# Redesigning a minibinder for the UPF0102 protein ENK29_02220

The target is the UPF0102 protein ENK29_02220, from Gammaproteobacteria.

Target sequence: MERAVPSPSQAAGRKAEDLACDHLRARGLTCLARNFRCRQGEIDLVMKEGDTIVFVEVRARRGTRFGSAEESIDWRKQRKIVATARHFLHIRRLYSCAARFDVITLSGNEDRTRIRWIRDAFTAG

Starting binder: MQEVFDEASDYLFDKLPSVLPVYMDGDKLVVEIDKEGDGNIEVYVIDLNDPNVMEKVKEIVKEN

Folding the sequences together gives this model.
């Protein structure tokens, strides 16, 4: 009985990415690309802060729970994001630009959304 | 719009080896192609609200 059109969580996911992008823009970052996809993987947001390229993973949590394992990005996902970021820098010929990996977590309900911006959430290794 | 982006992206990566990235810029699907492998990038932009997105994507593949 639950084979309906895309779930509310998918709609919430798209809105979460919009909110994350707006949050970062309000803090002086500019958006270079959304859903940047190549054969190596994909990155939710590619932003710029000054001369630094900021690769952003956006995560939406239902409710306000603490300590969810879903807050950490597993090693395989991190590797794909790093590979995709390297591809972005290569095709844009940004060989000497500083780069970092951030996470935005959105949580709460329809009436209230909390945004947590985690700078330097992980490294290229 | 995400569904159409995902379908288009899957098709492009499956059918067109020369595709570099695919991404969204607002409501636009952006496809960048290095057809000759020489660093000269061709850019295609398709409105994701267009009912003919997949037809246009297939034309890109045919041309490249």
């Amino acid at each position: 009985m639950e084979r309906a059109v895309p779930s509310p969580s998918q709609a919430a996911g798209r809105k979460a990415e919009d909110l994350a992008c707006d949050h970062l823009r309000a803090r002086g970052l500019t958006c270079l690309a959304r859903n940047f996809r190549c054969r190596q993987g994909e990155i939710d947001l590619v932003m710029k802060e000054g001369d630094t390229i900021v690769f952003v993973e956006v995560r939406a949590r239902r409710g306000t729970r603490f300590g969810s394992a879903e807050e950490s990005i597993d090693w395989r996902k991190q590797r794909k994001i790093v590979a995709t970021a390297r591809h972005f820098l290569h095709i844009r010929r940004l060989y000497s630009c500083a780069a970092r990996f951030d996470v935005i977590t959105l949580s709460g309900n329809e009436d209230r959304t909390r945004i947590r911006w985690i700078r330097d959430a992980f490294t290229a290794g | 719009m995400q569904e159409v982006f995902d379908e288009a992206s899957d098709y492009l990566f499956d059918k067109l080896p020369s595709v570099l990235p695919v991404y969204m810029d607002g409501d636009k699907l952006v496809v960048e192609i290095d057809k000759e492998g020489d660093g000269n990038i061709e850019v295609y932009v398709i409105d994701l609200n267009d009912p003919n997105v997949m037809e246009k994507v297939k034309e890109i593949v045919k041309e490249n």

Every structure and change in binding described here is a computational prediction, with nothing measured.

## Gln2Val/Pro17Arg/Glu32Gln

In the binder, helical Gln2 grazes the target's Arg14 and Asn35, loop residue Pro17 hydrogen-bonds through its backbone to target Arg39, and strand residue Glu32 forms a salt bridge with target Arg92. Would Gln2Val/Pro17Arg/Glu32Gln be an upgrade?

No, it is a large predicted downgrade, with no reliable binding pose. Removing a negative charge and adding a positive one may suit this arginine-rich surface poorly, though the substitutions cannot be judged separately.

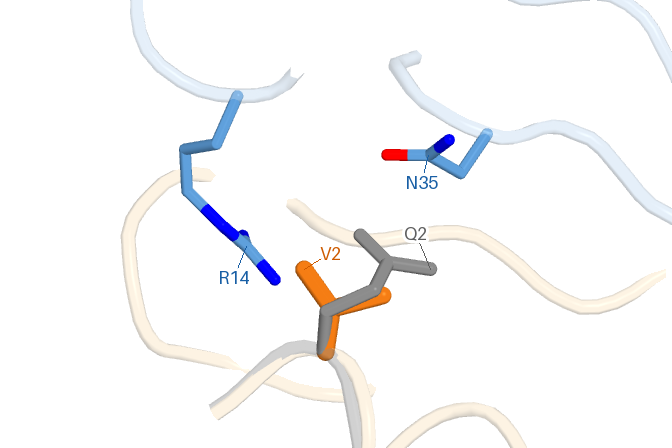
Gln2Val laid onto the earlier pose near target Arg14 and Asn35, with the old side chain gray, the new one orange and target residues blue. Here and below, any dashes link polar atoms that lie close in one sampled model; some don't hold up in repeat predictions, and the text doesn't count them.

## Leu16Ile

The binder's Leu16, in the loop after the first helix, makes a backbone hydrogen bond to target Arg39. What does Leu16Ile do to complex formation?

It is predicted to leave it essentially unaffected. Isoleucine keeps the bond, as suits a backbone contact, and binder Leu20 gains a backbone hydrogen bond to target His87. The starting binder remains the working design.

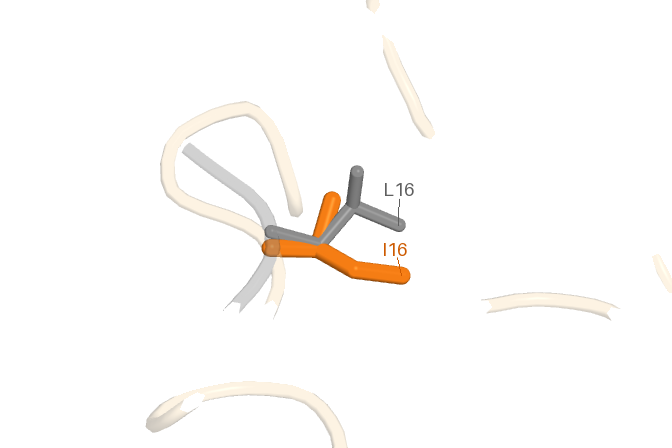
Leu16Ile, with no target residue close enough to draw.

## Glu3Val/Pro17Glu/Tyr23Thr

Binder Glu3, in the first helix, brushes target Pro6, while Pro17 bonds to target Arg39 and Tyr23, on the first strand, rests against target Ala33 and Phe36. Which binds more tightly, Glu3Val/Pro17Glu/Tyr23Thr or the working design?

The working design, by a wide predicted margin. The candidate finds no convincing pose. Threonine probably cannot cover the surface that tyrosine's ring does, but the other substitutions may contribute.

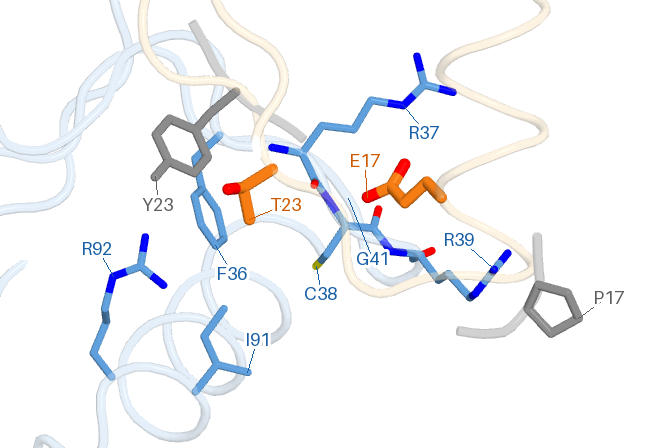
Tyr23Thr and Pro17Glu laid onto the earlier pose, near target Phe36, Arg37, Arg39 and Arg92.

## Met24Trp

Met24, on the binder's first strand, pairs backbone to backbone with target Arg34. Is Met24Trp tolerated without loss of affinity?

No, predicted affinity falls sharply, and the model cannot place the binder with confidence. Tryptophan has the same backbone groups, so its rigid bulk may be what keeps the strands from pairing.

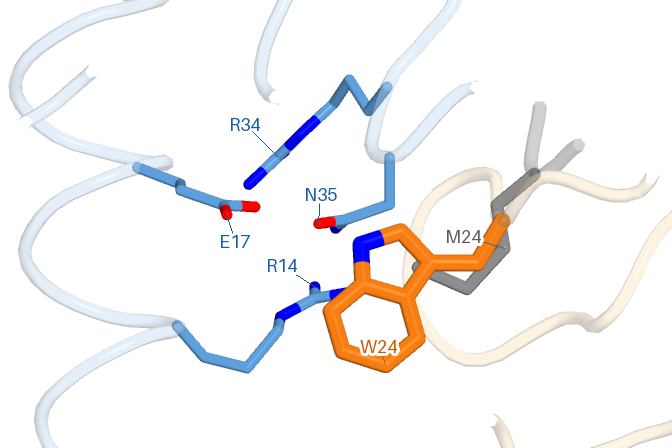
Met24Trp beside target Arg14, Glu17, Arg34 and Asn35.

## Pro21His

Pro21, also on the binder's first strand, lies against target Phe36 and Ile91. Is a Pro21His candidate worth ordering over the working design?

Yes, predicted binding improves. Histidine keeps those contacts, while the binder's helix rearranges around target Arg37: Asp6 takes over a salt bridge from Asp10, Ser9 trades packing for a hydrogen bond, and Phe5 moves into contact. Histidine's flat ring and available backbone NH may suit this strand better than proline. Pro21His joins the working design.

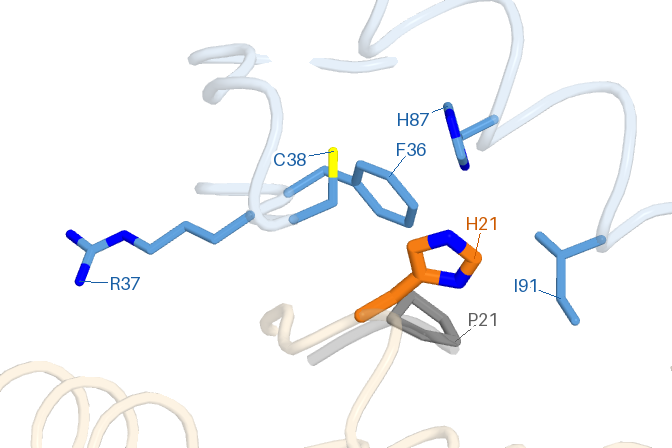
Pro21His among target Phe36, Arg37, Cys38, His87 and Ile91.

## Val19Phe/Asp25Gly

The binder's loop residue Val19 skims target Arg39, and its strand residue Asp25 has no lasting target contact. Does Val19Phe/Asp25Gly leave binding better or worse?

Much worse, the prediction says. Phe19 reaches target His87 and Ile91, and the backbone bond to target Arg39 shifts from binder Pro17 to Ser18. The ring may displace the loop, or glycine may loosen the strand. New contacts alone do not make a better design.

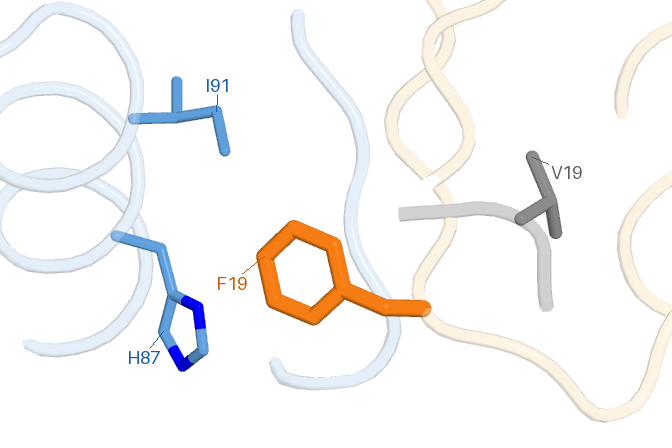
Val19Phe near target His87 and Ile91, with the old binder laid onto the new pose.

## Pro17Thr

Binder Pro17 contributes a backbone hydrogen bond to target Arg39. Would swapping in threonine be an upgrade?

No, it is a predicted downgrade. The bond survives, but target Arg37 loses binder Phe5 and exchanges Asp6 for Asp10, while binder Gln2 meets target Lys15. Proline may help shape the loop in this design, though the contacts offer no clear explanation.

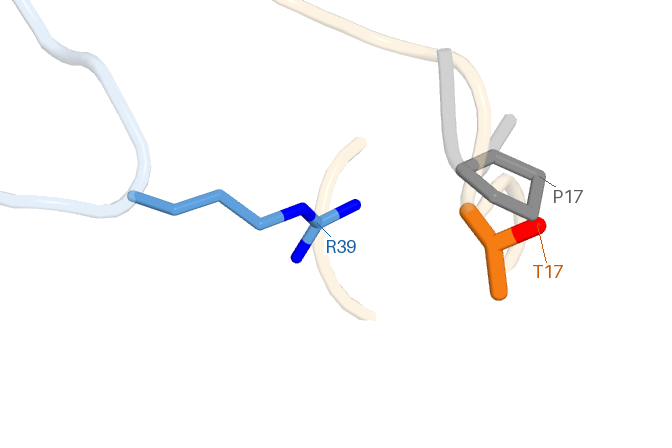
Pro17Thr beside target Arg39.

## Leu20Lys

Leu20, on the binder's first strand, lightly touches target Arg37, Cys38 and Arg39. How does Leu20Lys affect complex formation?

Complex formation is predicted to be disfavored. Lysine still grazes target Arg37 and Cys38 but no longer Arg39. A positive charge near these arginines is probably a poor trade for a hydrophobic side chain.

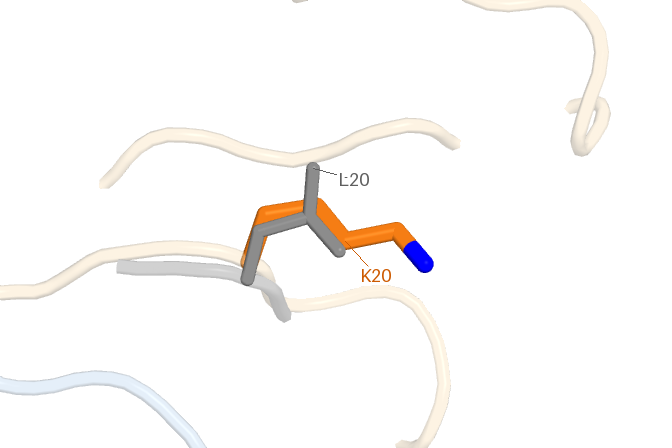
Leu20Lys, with no target residue near enough to show.

## Asp10Trp/Tyr23Leu

The binder's helical Asp10 currently has no stable target partner. Its Tyr23 contacts target Ala33 and Phe36 and now hydrogen-bonds to target Arg92. Does Asp10Trp/Tyr23Leu or the working design bind more tightly?

The working design is expected to bind far more tightly, and the candidate has no dependable pose. Leucine lacks tyrosine's ring and hydroxyl, and tryptophan removes an acid near target Arg37. Either could be responsible.

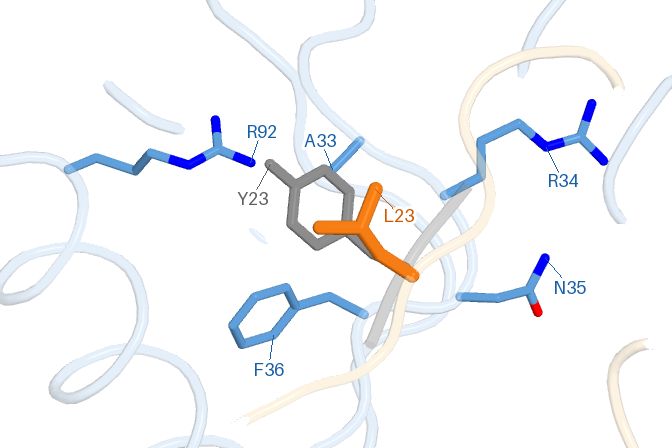
Tyr23Leu near target Ala33, Arg34, Asn35, Phe36 and Arg92.

## Glu32Tyr

In the working design, Glu32 on the binder's second strand has lost its original salt bridge and only brushes target Ile91. Is Glu32Tyr tolerated?

Yes, and predicted affinity even improves. Tyrosine lies against target Ile91 and Arg92, suggesting that a broad ring serves better here than an unpaired charge. Binder Tyr23 also settles against target Arg92 and His21 against target Cys38, while Asp10 reclaims target Arg37 from Asp6. Glu32Tyr is carried forward.

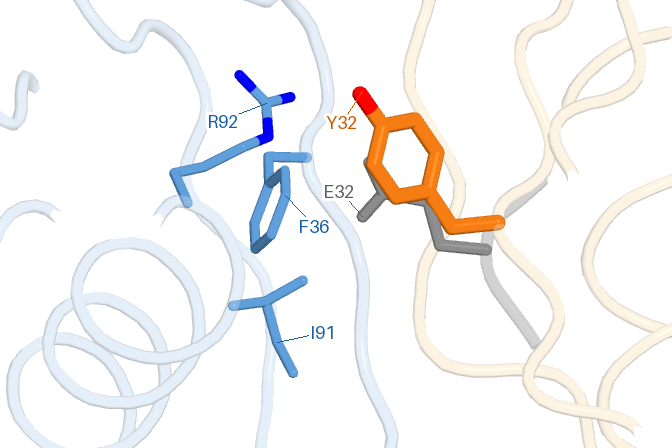
Glu32Tyr beside target Phe36, Ile91 and Arg92.

## Asp25Leu/Ile41Pro

Binder Asp25 makes no consistent target contact, and loop residue Ile41 just reaches target Ile91. Would a Asp25Leu/Ile41Pro candidate be the better one to order?

Yes, binding is predicted to improve. Leu25 makes light contact with target Cys31, Leu32 and Ala33, while Pro41 has no regular partner. Leucine plausibly suits that nonpolar stretch, and proline may stiffen its loop, but neither is tested alone. Both are kept.

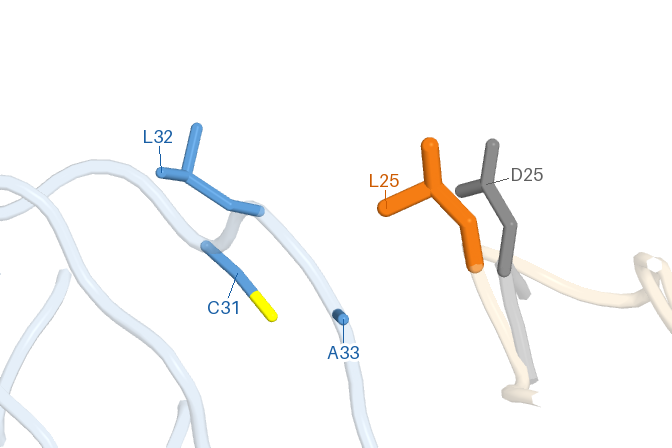
Asp25Leu beside target Cys31, Leu32 and Ala33.

## Phe13Tyr/Val22Glu

The binder's helical Phe13 lies across target Arg37, Cys38 and Arg39, with a backbone hydrogen bond to Arg39. Its Val22 pairs backbones with target Arg37. Is binding better or worse with Phe13Tyr/Val22Glu?

Far worse, as modelled. Tyr13 keeps the packing and hydrogen-bonds to the backbone of target Arg37, but loses the Arg39 bond. Glu22 keeps the strand pairing. Burying polar groups could be costly, though the contacts alone hardly explain so large a drop.

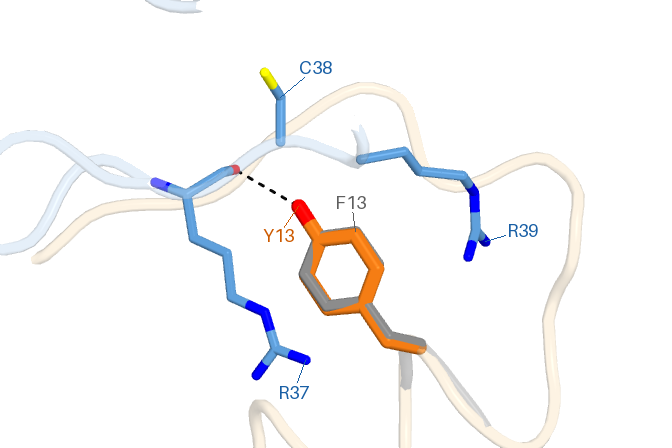
Phe13Tyr against target Arg37, Cys38 and Arg39, with the old binder laid onto the new pose.

## Val30Ile

Val30, on the binder's second strand, has no persistent contact with the target. Would Val30Ile be an upgrade?

No, the prediction is more of a wash. Isoleucine does not engage the target either, so its extra carbon probably matters little. Valine stays.

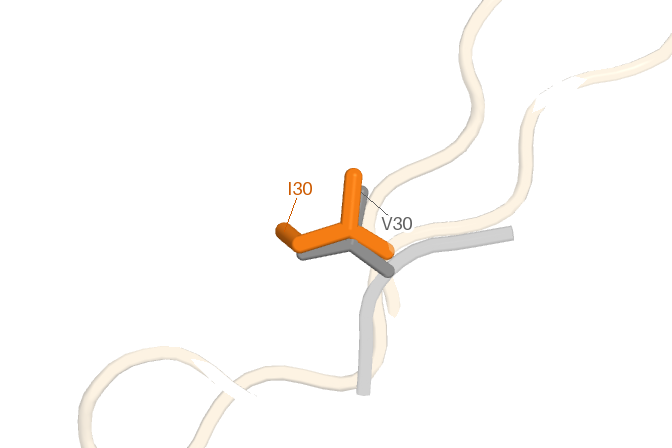
Val30Ile, with no target residue in drawing range.

## Gly26Glu/Asn40Glu/Asn52Glu

Gly26, Asn40 and Asn52 sit in binder loops, none in sustained contact with the target. What does replacing them all with glutamate do to complex formation?

Complex formation is predicted to be favored. The glutamates form no lasting contacts, but binder Leu25 now sits firmly against target Cys31 and Leu32. Added negative charge may complement the basic site at a distance, although no single substitution can take the credit. All three enter the working design.

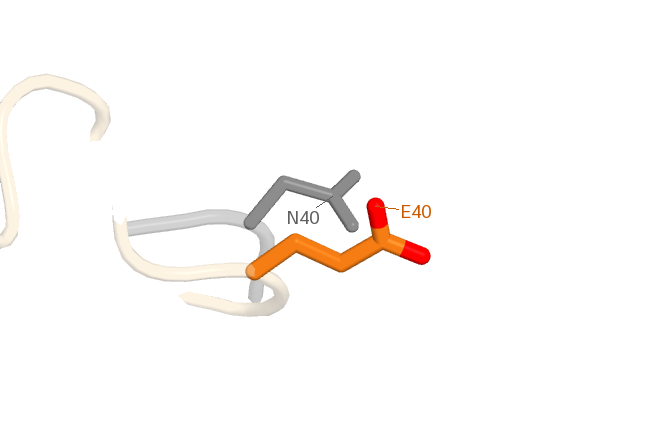
Asn40Glu, with no target residue close enough to appear.

## Phe13His/Leu16Ile/Leu20Lys

Binder Phe13 covers target Arg37, Cys38 and Arg39, Leu16 bonds through its backbone to Arg39, and Leu20 now leans on target His87. Which binds more tightly, Phe13His/Leu16Ile/Leu20Lys or the working design?

The working design is predicted to win by a long way, with no credible pose for the candidate. Earlier, Leu16Ile alone was neutral and Leu20Lys alone was harmful, so lysine is a likely contributor. The smaller, more polar histidine may add to the loss.

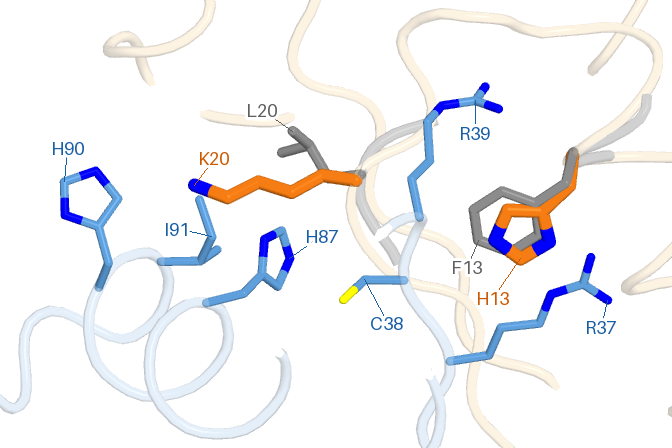
Phe13His and Leu20Lys laid onto the earlier pose, near target Arg37, Cys38, Arg39 and His87.

## Val19Tyr

The binder's loop residue Val19 makes only glancing contact with target Arg39. Is Val19Tyr tolerated without loss of affinity?

No, much of the predicted affinity is lost, and no trustworthy pose emerges. Together with the earlier candidate containing Val19Phe, this suggests that the loop cannot take a large ring here and keep its binding shape.

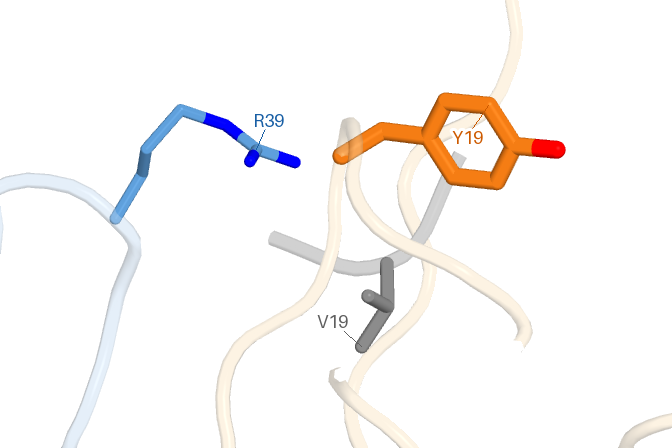
Val19Tyr beside target Arg39.

## Pro17Thr/Pro51Glu

Binder Pro17 still bonds through its backbone to target Arg39, while Pro51, in another loop, has no steady partner on the target. Is Pro17Thr/Pro51Glu a better or worse candidate to order?

Neither, as predicted binding is about the same. Thr17 keeps the bond and Glu51 stays clear of the target. The earlier cost of Pro17Thr may be offset by the added acid or absorbed by the intervening substitutions. Neither change is kept.

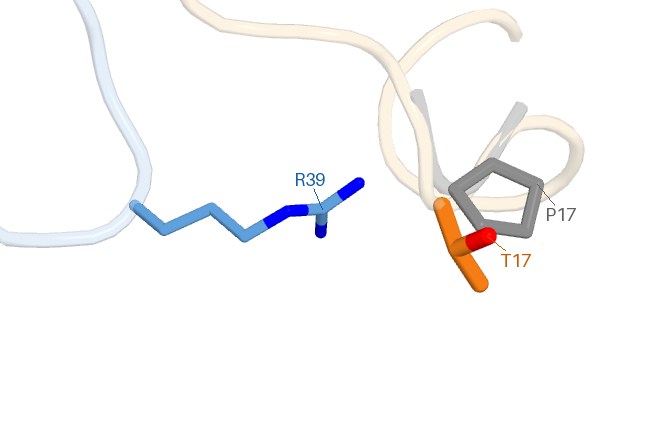
Pro17Thr next to target Arg39.

## What this target wants from a binder

The best design carries Pro21His/Asp25Leu/Gly26Glu/Glu32Tyr/Asn40Glu/Ile41Pro/Asn52Glu. It has a confidently modelled interface and is predicted to bind far better than the starting binder.

Final binder: MQEVFDEASDYLFDKLPSVLHVYMLEDKLVVYIDKEGDGEPEVYVIDLNDPEVMEKVKEIVKEN

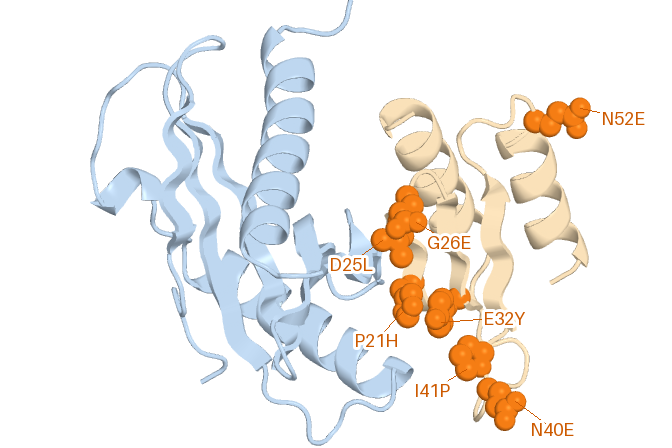
The final complex, with the target pale blue, the binder pale orange and substituted side chains as orange spheres.

The predictions favor a binder strand that pairs with the target's, with Val22 and Met24 bonding to the backbones of target Arg37 and Arg34. Rings around this pairing carry much of the packing. Binder His21 meets target Phe36, Cys38 and Ile91 and hydrogen-bonds to His87. Binder Tyr23 covers target Ala33 and Phe36 and bonds to Arg92, while Tyr32 rests on target Ile91 and Arg92. Leucines flank the strand, at binder position 20 against target His87 and at 25 against target Cys31 and Leu32.

The target's Arg37 is met by a small hydroxyl and an acid, binder Ser9 and Asp10, with Phe13 lying alongside. The backbones of binder Phe13, Leu16 and Pro17 hold target Arg39. Extra acids in the binder's loops also appear welcome.

The predictions argue against large rings at binder position 19, tryptophan at 24 and lysine at 20. Replacing Phe13 or Tyr23 also looks risky, although that evidence comes only from combined substitutions.